The target is the putative sporulation protein YqfC from Eubacteriales, possibly one domain of it, and the starting design is a 119-residue nanobody that sits against a site made mostly of strands. All structures and outcomes here are computed predictions, not measurements.

Target sequence: MKQEGKGAMKRLPSLYKEAMNHAPFLQFNSNKEVTLDGCRGILEYQKEIIRVNTGAMIIAFKGRGLNIKCLTTSSVVIGGYITAVEFLR

Starting nanobody: QVQLAETGGGLVQPGGARTLSCAASESISSFLAMGWYRQAPGKPRELVAEIFSNGDTQYGDSLKGRFTISRDNAANTVNLQMNNLAPEDTALYYCNAFRNRGYYLEEYWGQGTQVTVSS

Numbering runs sequentially along each chain, with no antibody scheme. In CDR1, binder L32 rests on target I42. In CDR2, F52 lies against target Y45, I68 and L71, with N54, D56 and Q58 adding contacts around Y45, K47, I68 and K69. CDR3 covers target R40, I42, L43, N53 and L71 through T73, and includes a backbone pairing between binder L105 and target R40.

## Round 1: L32G/F98R

Binder L32 touches target I42, and F98 covers target L71, T72 and T73. Assuming the binder acquires L32G/F98R, the complex is predicted to be less stable. The variant has no reliable placement. Deleting one nonpolar side chain and charging another probably undermines hydrophobic contact, though neither change is isolated.

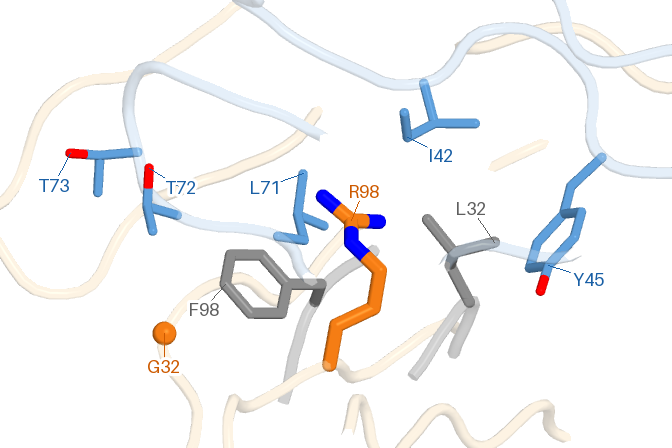
L32G/F98R near target I42, Y45, L71, T72 and T73, with old side chains gray, new ones orange and target residues blue. Dashes in these pictures mark polar contacts in a single prediction; the text goes by what most predictions agree on, which may be fewer bonds.

## Round 2: L32F

This round changes L32 alone, whose only partner is target I42. If we introduce L32F, we expect tighter binding, and this becomes the current lead.

F32 keeps I42 and also reaches target Y45, I68 and L71, suggesting that the ring fills a hydrophobic space leucine leaves partly empty. CDR3 adjusts: N100 gains packing against target I42, while F98 loses target T73 and Y104 eases away from target R40.

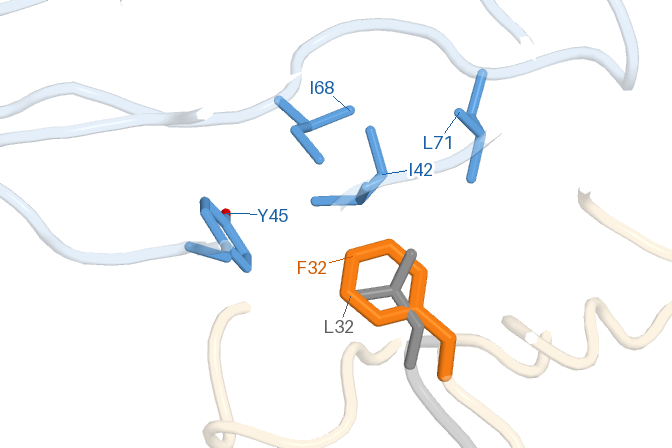
L32F with target I42, Y45, I68 and L71.

## Round 3: N100V/Y103Q

Binder N100 rests on target I42 and hydrogen-bonds to its backbone, while the backbone of Y103 bonds to target N53. Checked in silico, N100V/Y103Q looks like a large downgrade, with no dependable pose. Valine cannot make a side-chain hydrogen bond, a plausible cost, but Y103Q may contribute too.

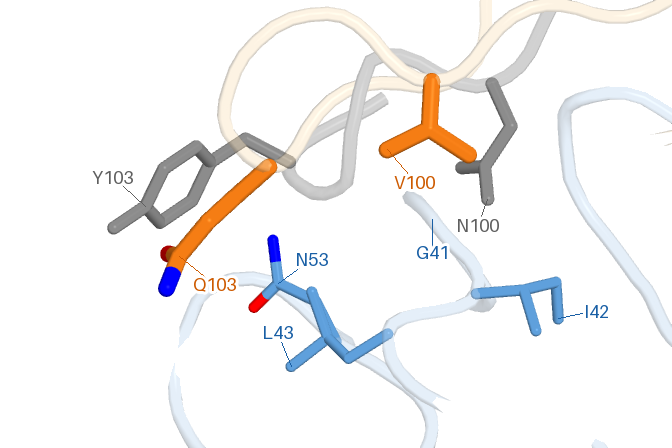
N100V/Y103Q beside target G41, I42, L43 and N53.

## Round 4: F52M

Binder F52 lies against target Y45 and I68. When F52M is modeled, the complex is strongly destabilized, and its arrangement becomes uncertain. Methionine is also hydrophobic, so this position likely depends on the flat, rigid shape of phenylalanine.

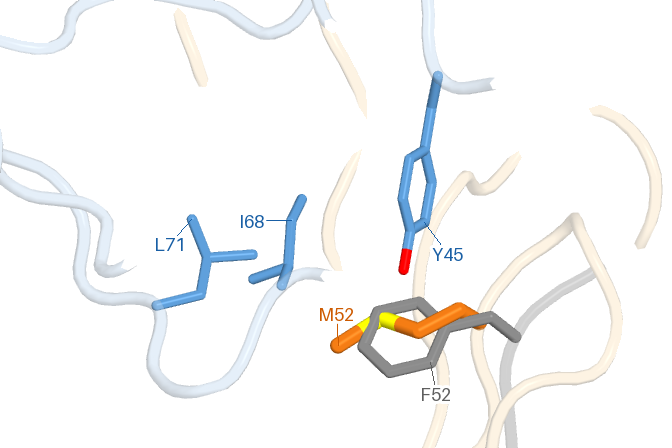
F52M with target Y45, I68 and L71.

## Round 5: Y103D

Binder Y103 meets target N53 through a backbone hydrogen bond. With Y103D, predicted binding comes out about equal to the current lead, which stays in place. D103 keeps the same bond, which may explain why such a different side chain is tolerated in this design.

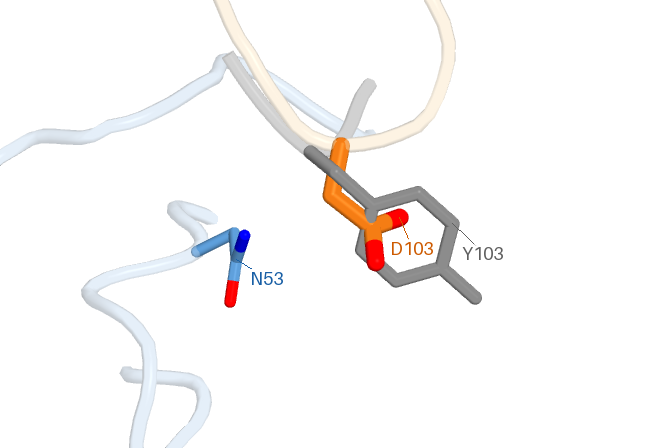
Y103D beside target N53.

## Round 6: F52L

The change again falls on binder F52, the neighbor of target Y45 and I68. The F52L variant is predicted to bind far less tightly than the current lead, and it cannot be placed with confidence. Branched leucine apparently substitutes for the ring no better than flexible methionine.

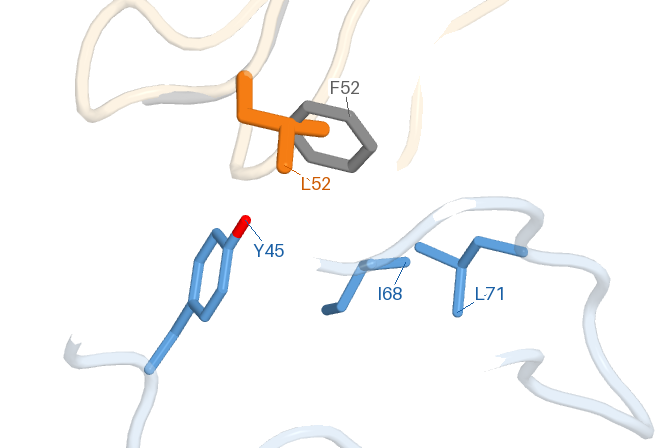
F52L with target Y45, I68 and L71.

## Round 7: L105T

Binder L105 pairs its backbone with target R40 and rests its side chain on target L71 and T73. Assuming the binder acquires L105T, the modeled complex is much less stable, with no well-defined pose. Threonine could in principle keep the backbone bond, so the likelier problem is its shorter, more polar side chain.

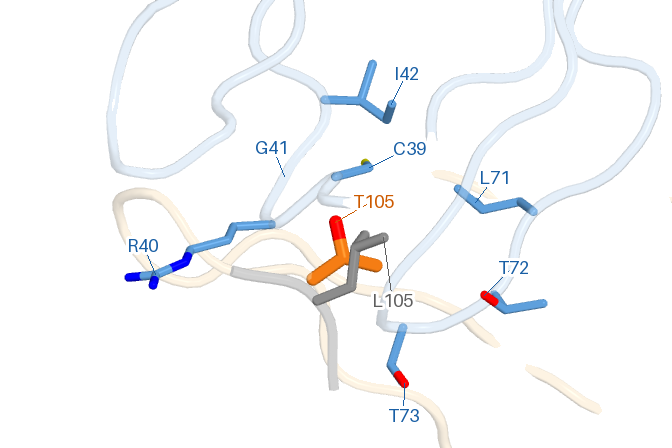
L105T among target C39 through I42 and L71 through T73.

## Round 8: Y104R

Binder Y104 only grazes target R40 and G41. If we introduce Y104R, the prediction is tighter binding, and the current lead now carries L32F/Y104R.

R104 makes a backbone-to-backbone hydrogen bond with target R40, and L105 gains packing against R40, while Y103 loses its backbone bond to target N53. Two arginines would not be expected to attract, so the benefit probably comes from CDR3 settling more closely along the target strand.

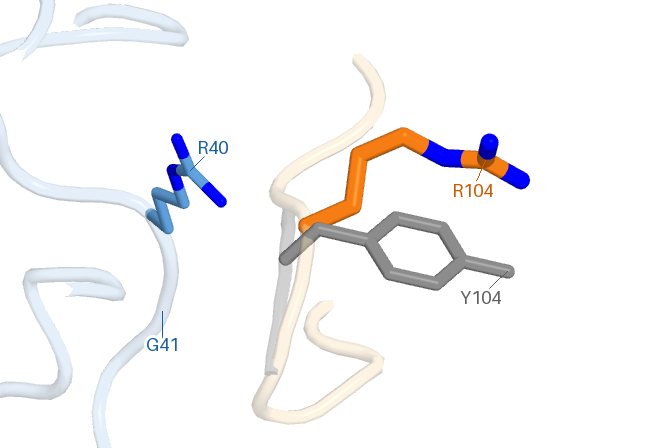
Y104R beside target R40 and G41.

## Round 9: F98L/Y103L

Binder F98 covers target L71 and T72, and Y103 now leans on target N53. Checked in silico, F98L/Y103L looks like a major downgrade.

L98 retains only L71, and L103 makes a backbone bond to N53. Elsewhere, R104 loses its backbone pairing with target R40, and Q58 loses a hydrogen bond it makes to target N67 in the lead. The interface seems to shift as a whole, and either change could be responsible.

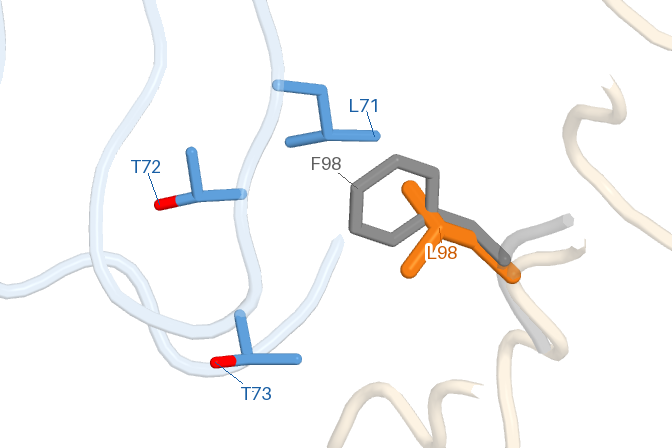
F98L with target L71, T72 and T73.

## Round 10: F32W/F98L

Binder F32 spans target I42, Y45, I68 and L71, with F98 on target L71 and T72. When F32W/F98L is modeled, the complex is heavily destabilized and has no trustworthy pose. Tryptophan may overfill the space at 32, but F98L also appears in the previous round's loss, so the cause remains open.

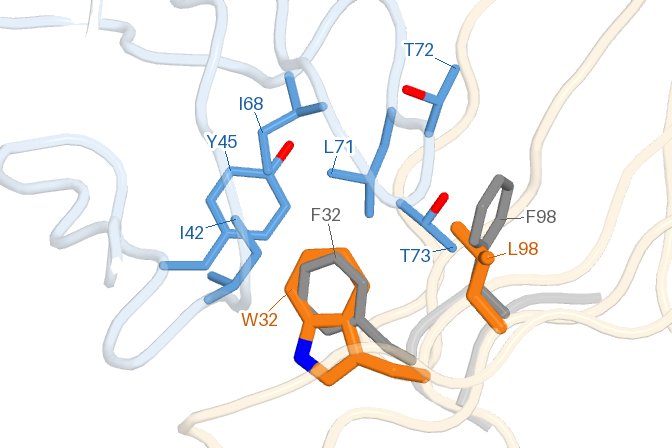
F32W/F98L with target I42, Y45, I68 and L71 through T73.

## Round 11: F52W/N54D

Binder F52 and N54 both touch target Y45, and F52 also touches I68. With F52W/N54D, predicted binding comes out far weaker than for the current lead, and placement is unreliable. The larger ring may not fit, or the new negative charge may sit poorly against Y45.

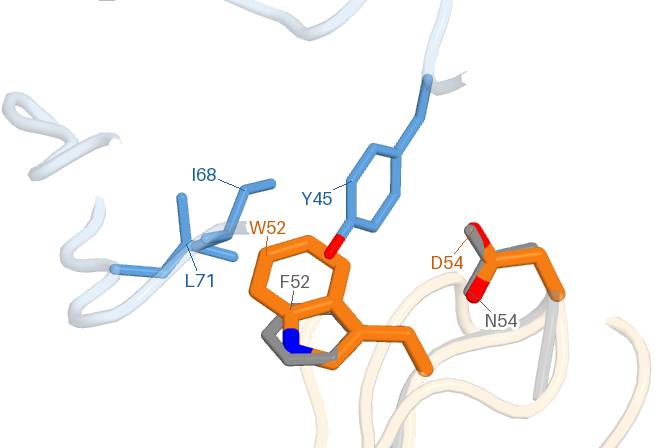
F52W/N54D laid onto the lead's pose, with target Y45, I68 and L71.

## Round 12: F32L/R104M

Binder F32 occupies the patch formed by target I42, Y45, I68 and L71, and R104 pairs with the backbone of target R40. The F32L/R104M variant is predicted to bind much less tightly than the current lead, without a clear pose. Reversing L32F probably gives up its packing, but the starting design docks with leucine there, so R104M may add to the loss.

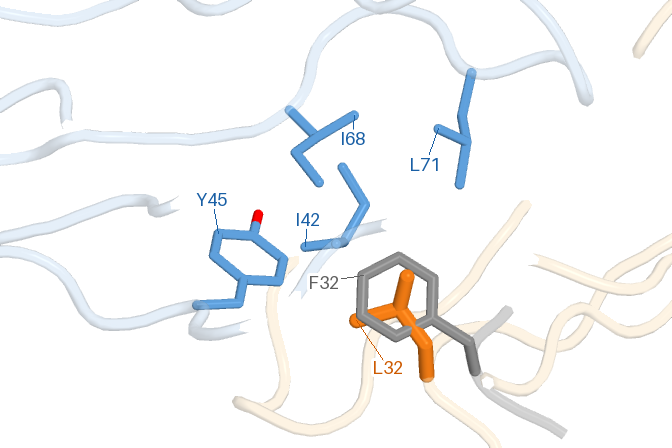
F32L with target I42, Y45, I68 and L71.

## Round 13: F52L/G102W

Binder F52 contacts target Y45 and I68, while the backbone of G102 bonds to target N53. Assuming the binder acquires F52L/G102W, the complex is expected to be far less stable. No convincing pose emerges. F52L alone has a similar effect in round 6, so this says little about tryptophan at 102.

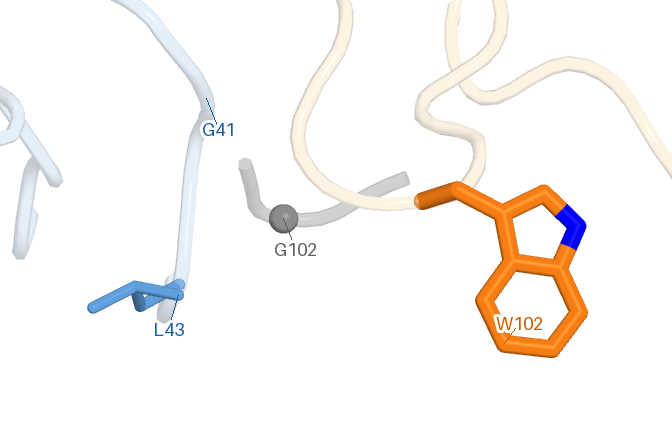
G102W laid onto the lead's pose, near target G41 and L43.

## Round 14: Y103Q

Binder Y103 rests against target N53. If we introduce Y103Q alone, we expect looser binding. Q103 hydrogen-bonds to N53, but Q58 loses its bond to target N67. The new polar contact apparently does not make up for the lost ring packing and the shift elsewhere. The neutral Y103D result comes from before Y104R, so tolerance here may depend on the neighboring residue.

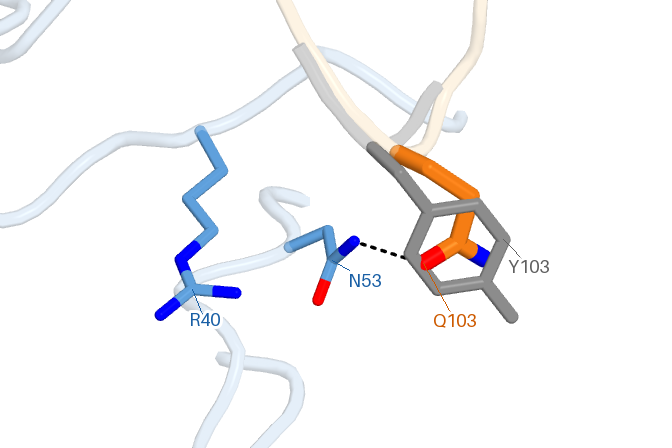
Y103Q with target R40 and N53.

## Round 15: E107L

Binder E107 just brushes target T73. Checked in silico, E107L looks like a severe downgrade, leaving the pose unresolved. So light a contact does not explain the result, though the glutamate might help shape CDR3.

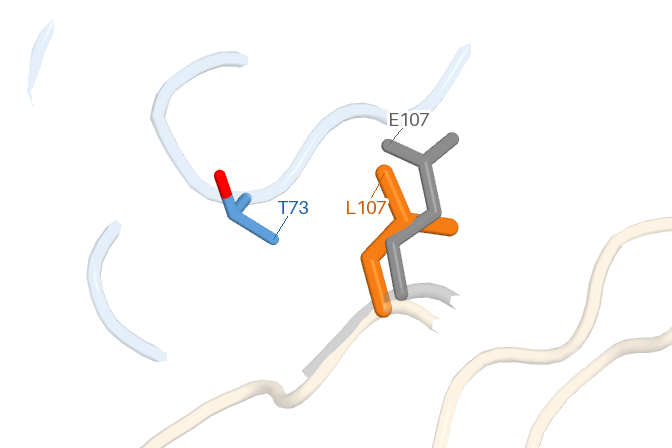
E107L beside target T73.

## Round 16: F52M

Binder F52 still sits on target Y45 and I68, now in a lead that carries Y104R. When F52M is modeled in this background, the complex is again strongly destabilized, with no secure placement. The gain in CDR3 evidently does not relieve the dependence on this ring.

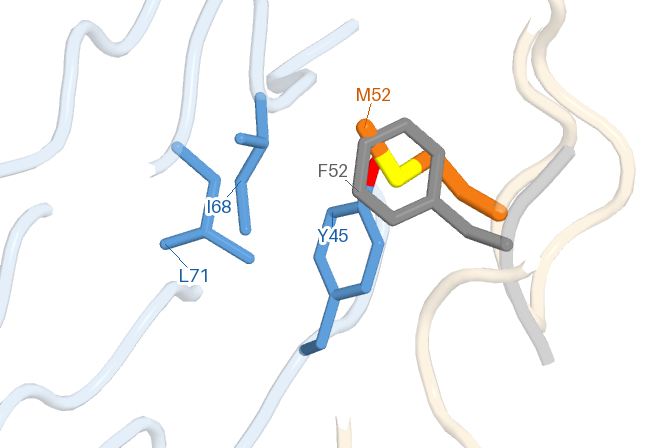
F52M near target Y45, I68 and L71.

## Round 17: D56S/Q58N

Binder D56 hydrogen-bonds to target Y45 and forms a salt bridge with target K47. Q58 bonds to target N67 and rests on target K69. With D56S/Q58N, predicted binding comes out stronger than for the current lead, and both changes are kept.

S56 sits against Y45 without the salt bridge. N58 stays on K69 and now bonds to its backbone, while N54 gains a bond to the backbone of Y45. The shorter side chains may let CDR2 approach the target's main chain, although the credit cannot be divided between them.

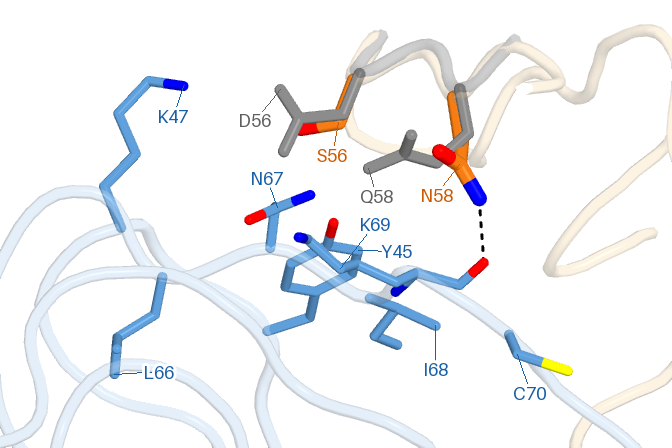
D56S/Q58N with target Y45, K47 and L66 through C70.

## The resulting design

The best design overall carries L32F/D56S/Q58N/Y104R. It is predicted to bind far better than the start, with a confidently modeled interface.

Final nanobody: QVQLAETGGGLVQPGGARTLSCAASESISSFFAMGWYRQAPGKPRELVAEIFSNGSTNYGDSLKGRFTISRDNAANTVNLQMNNLAPEDTALYYCNAFRNRGYRLEEYWGQGTQVTVSS

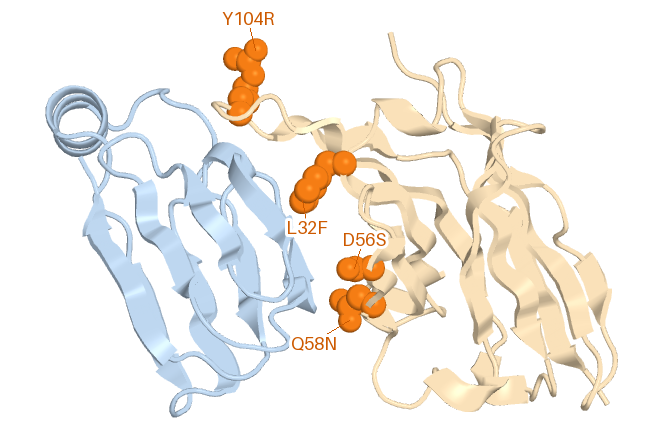
The whole final complex, with the target pale blue, the binder pale orange and side chains that differ from the start as orange spheres.

## What this target wants

The predictions favor phenylalanine at binder 32 and 52, covering the hydrophobic patch of target I42, Y45, I68 and L71. They also favor leucine at 105, which finally rests on target R40, G41 and T73. Keeping F98 over target L71 and T72 is prudent, although it is only ever changed alongside another residue.

Around that core, the predictions favor hydrogen bonds to the target's main chain: binder R104 and L105 to R40, N100 to I42, N54 to Y45 and N58 to K69. The small polar pair S56/N58 suits CDR2, and the salt bridge to target K47 appears dispensable in that combination.

The predictions argue against methionine or leucine at 52, threonine at 105, glutamine at 103 and leucine at 107, even though E107 makes little contact. Tryptophan at 32, 52 or 102 and valine at 100 appear only in losing pairs, so they warrant caution, but their individual effects are unknown.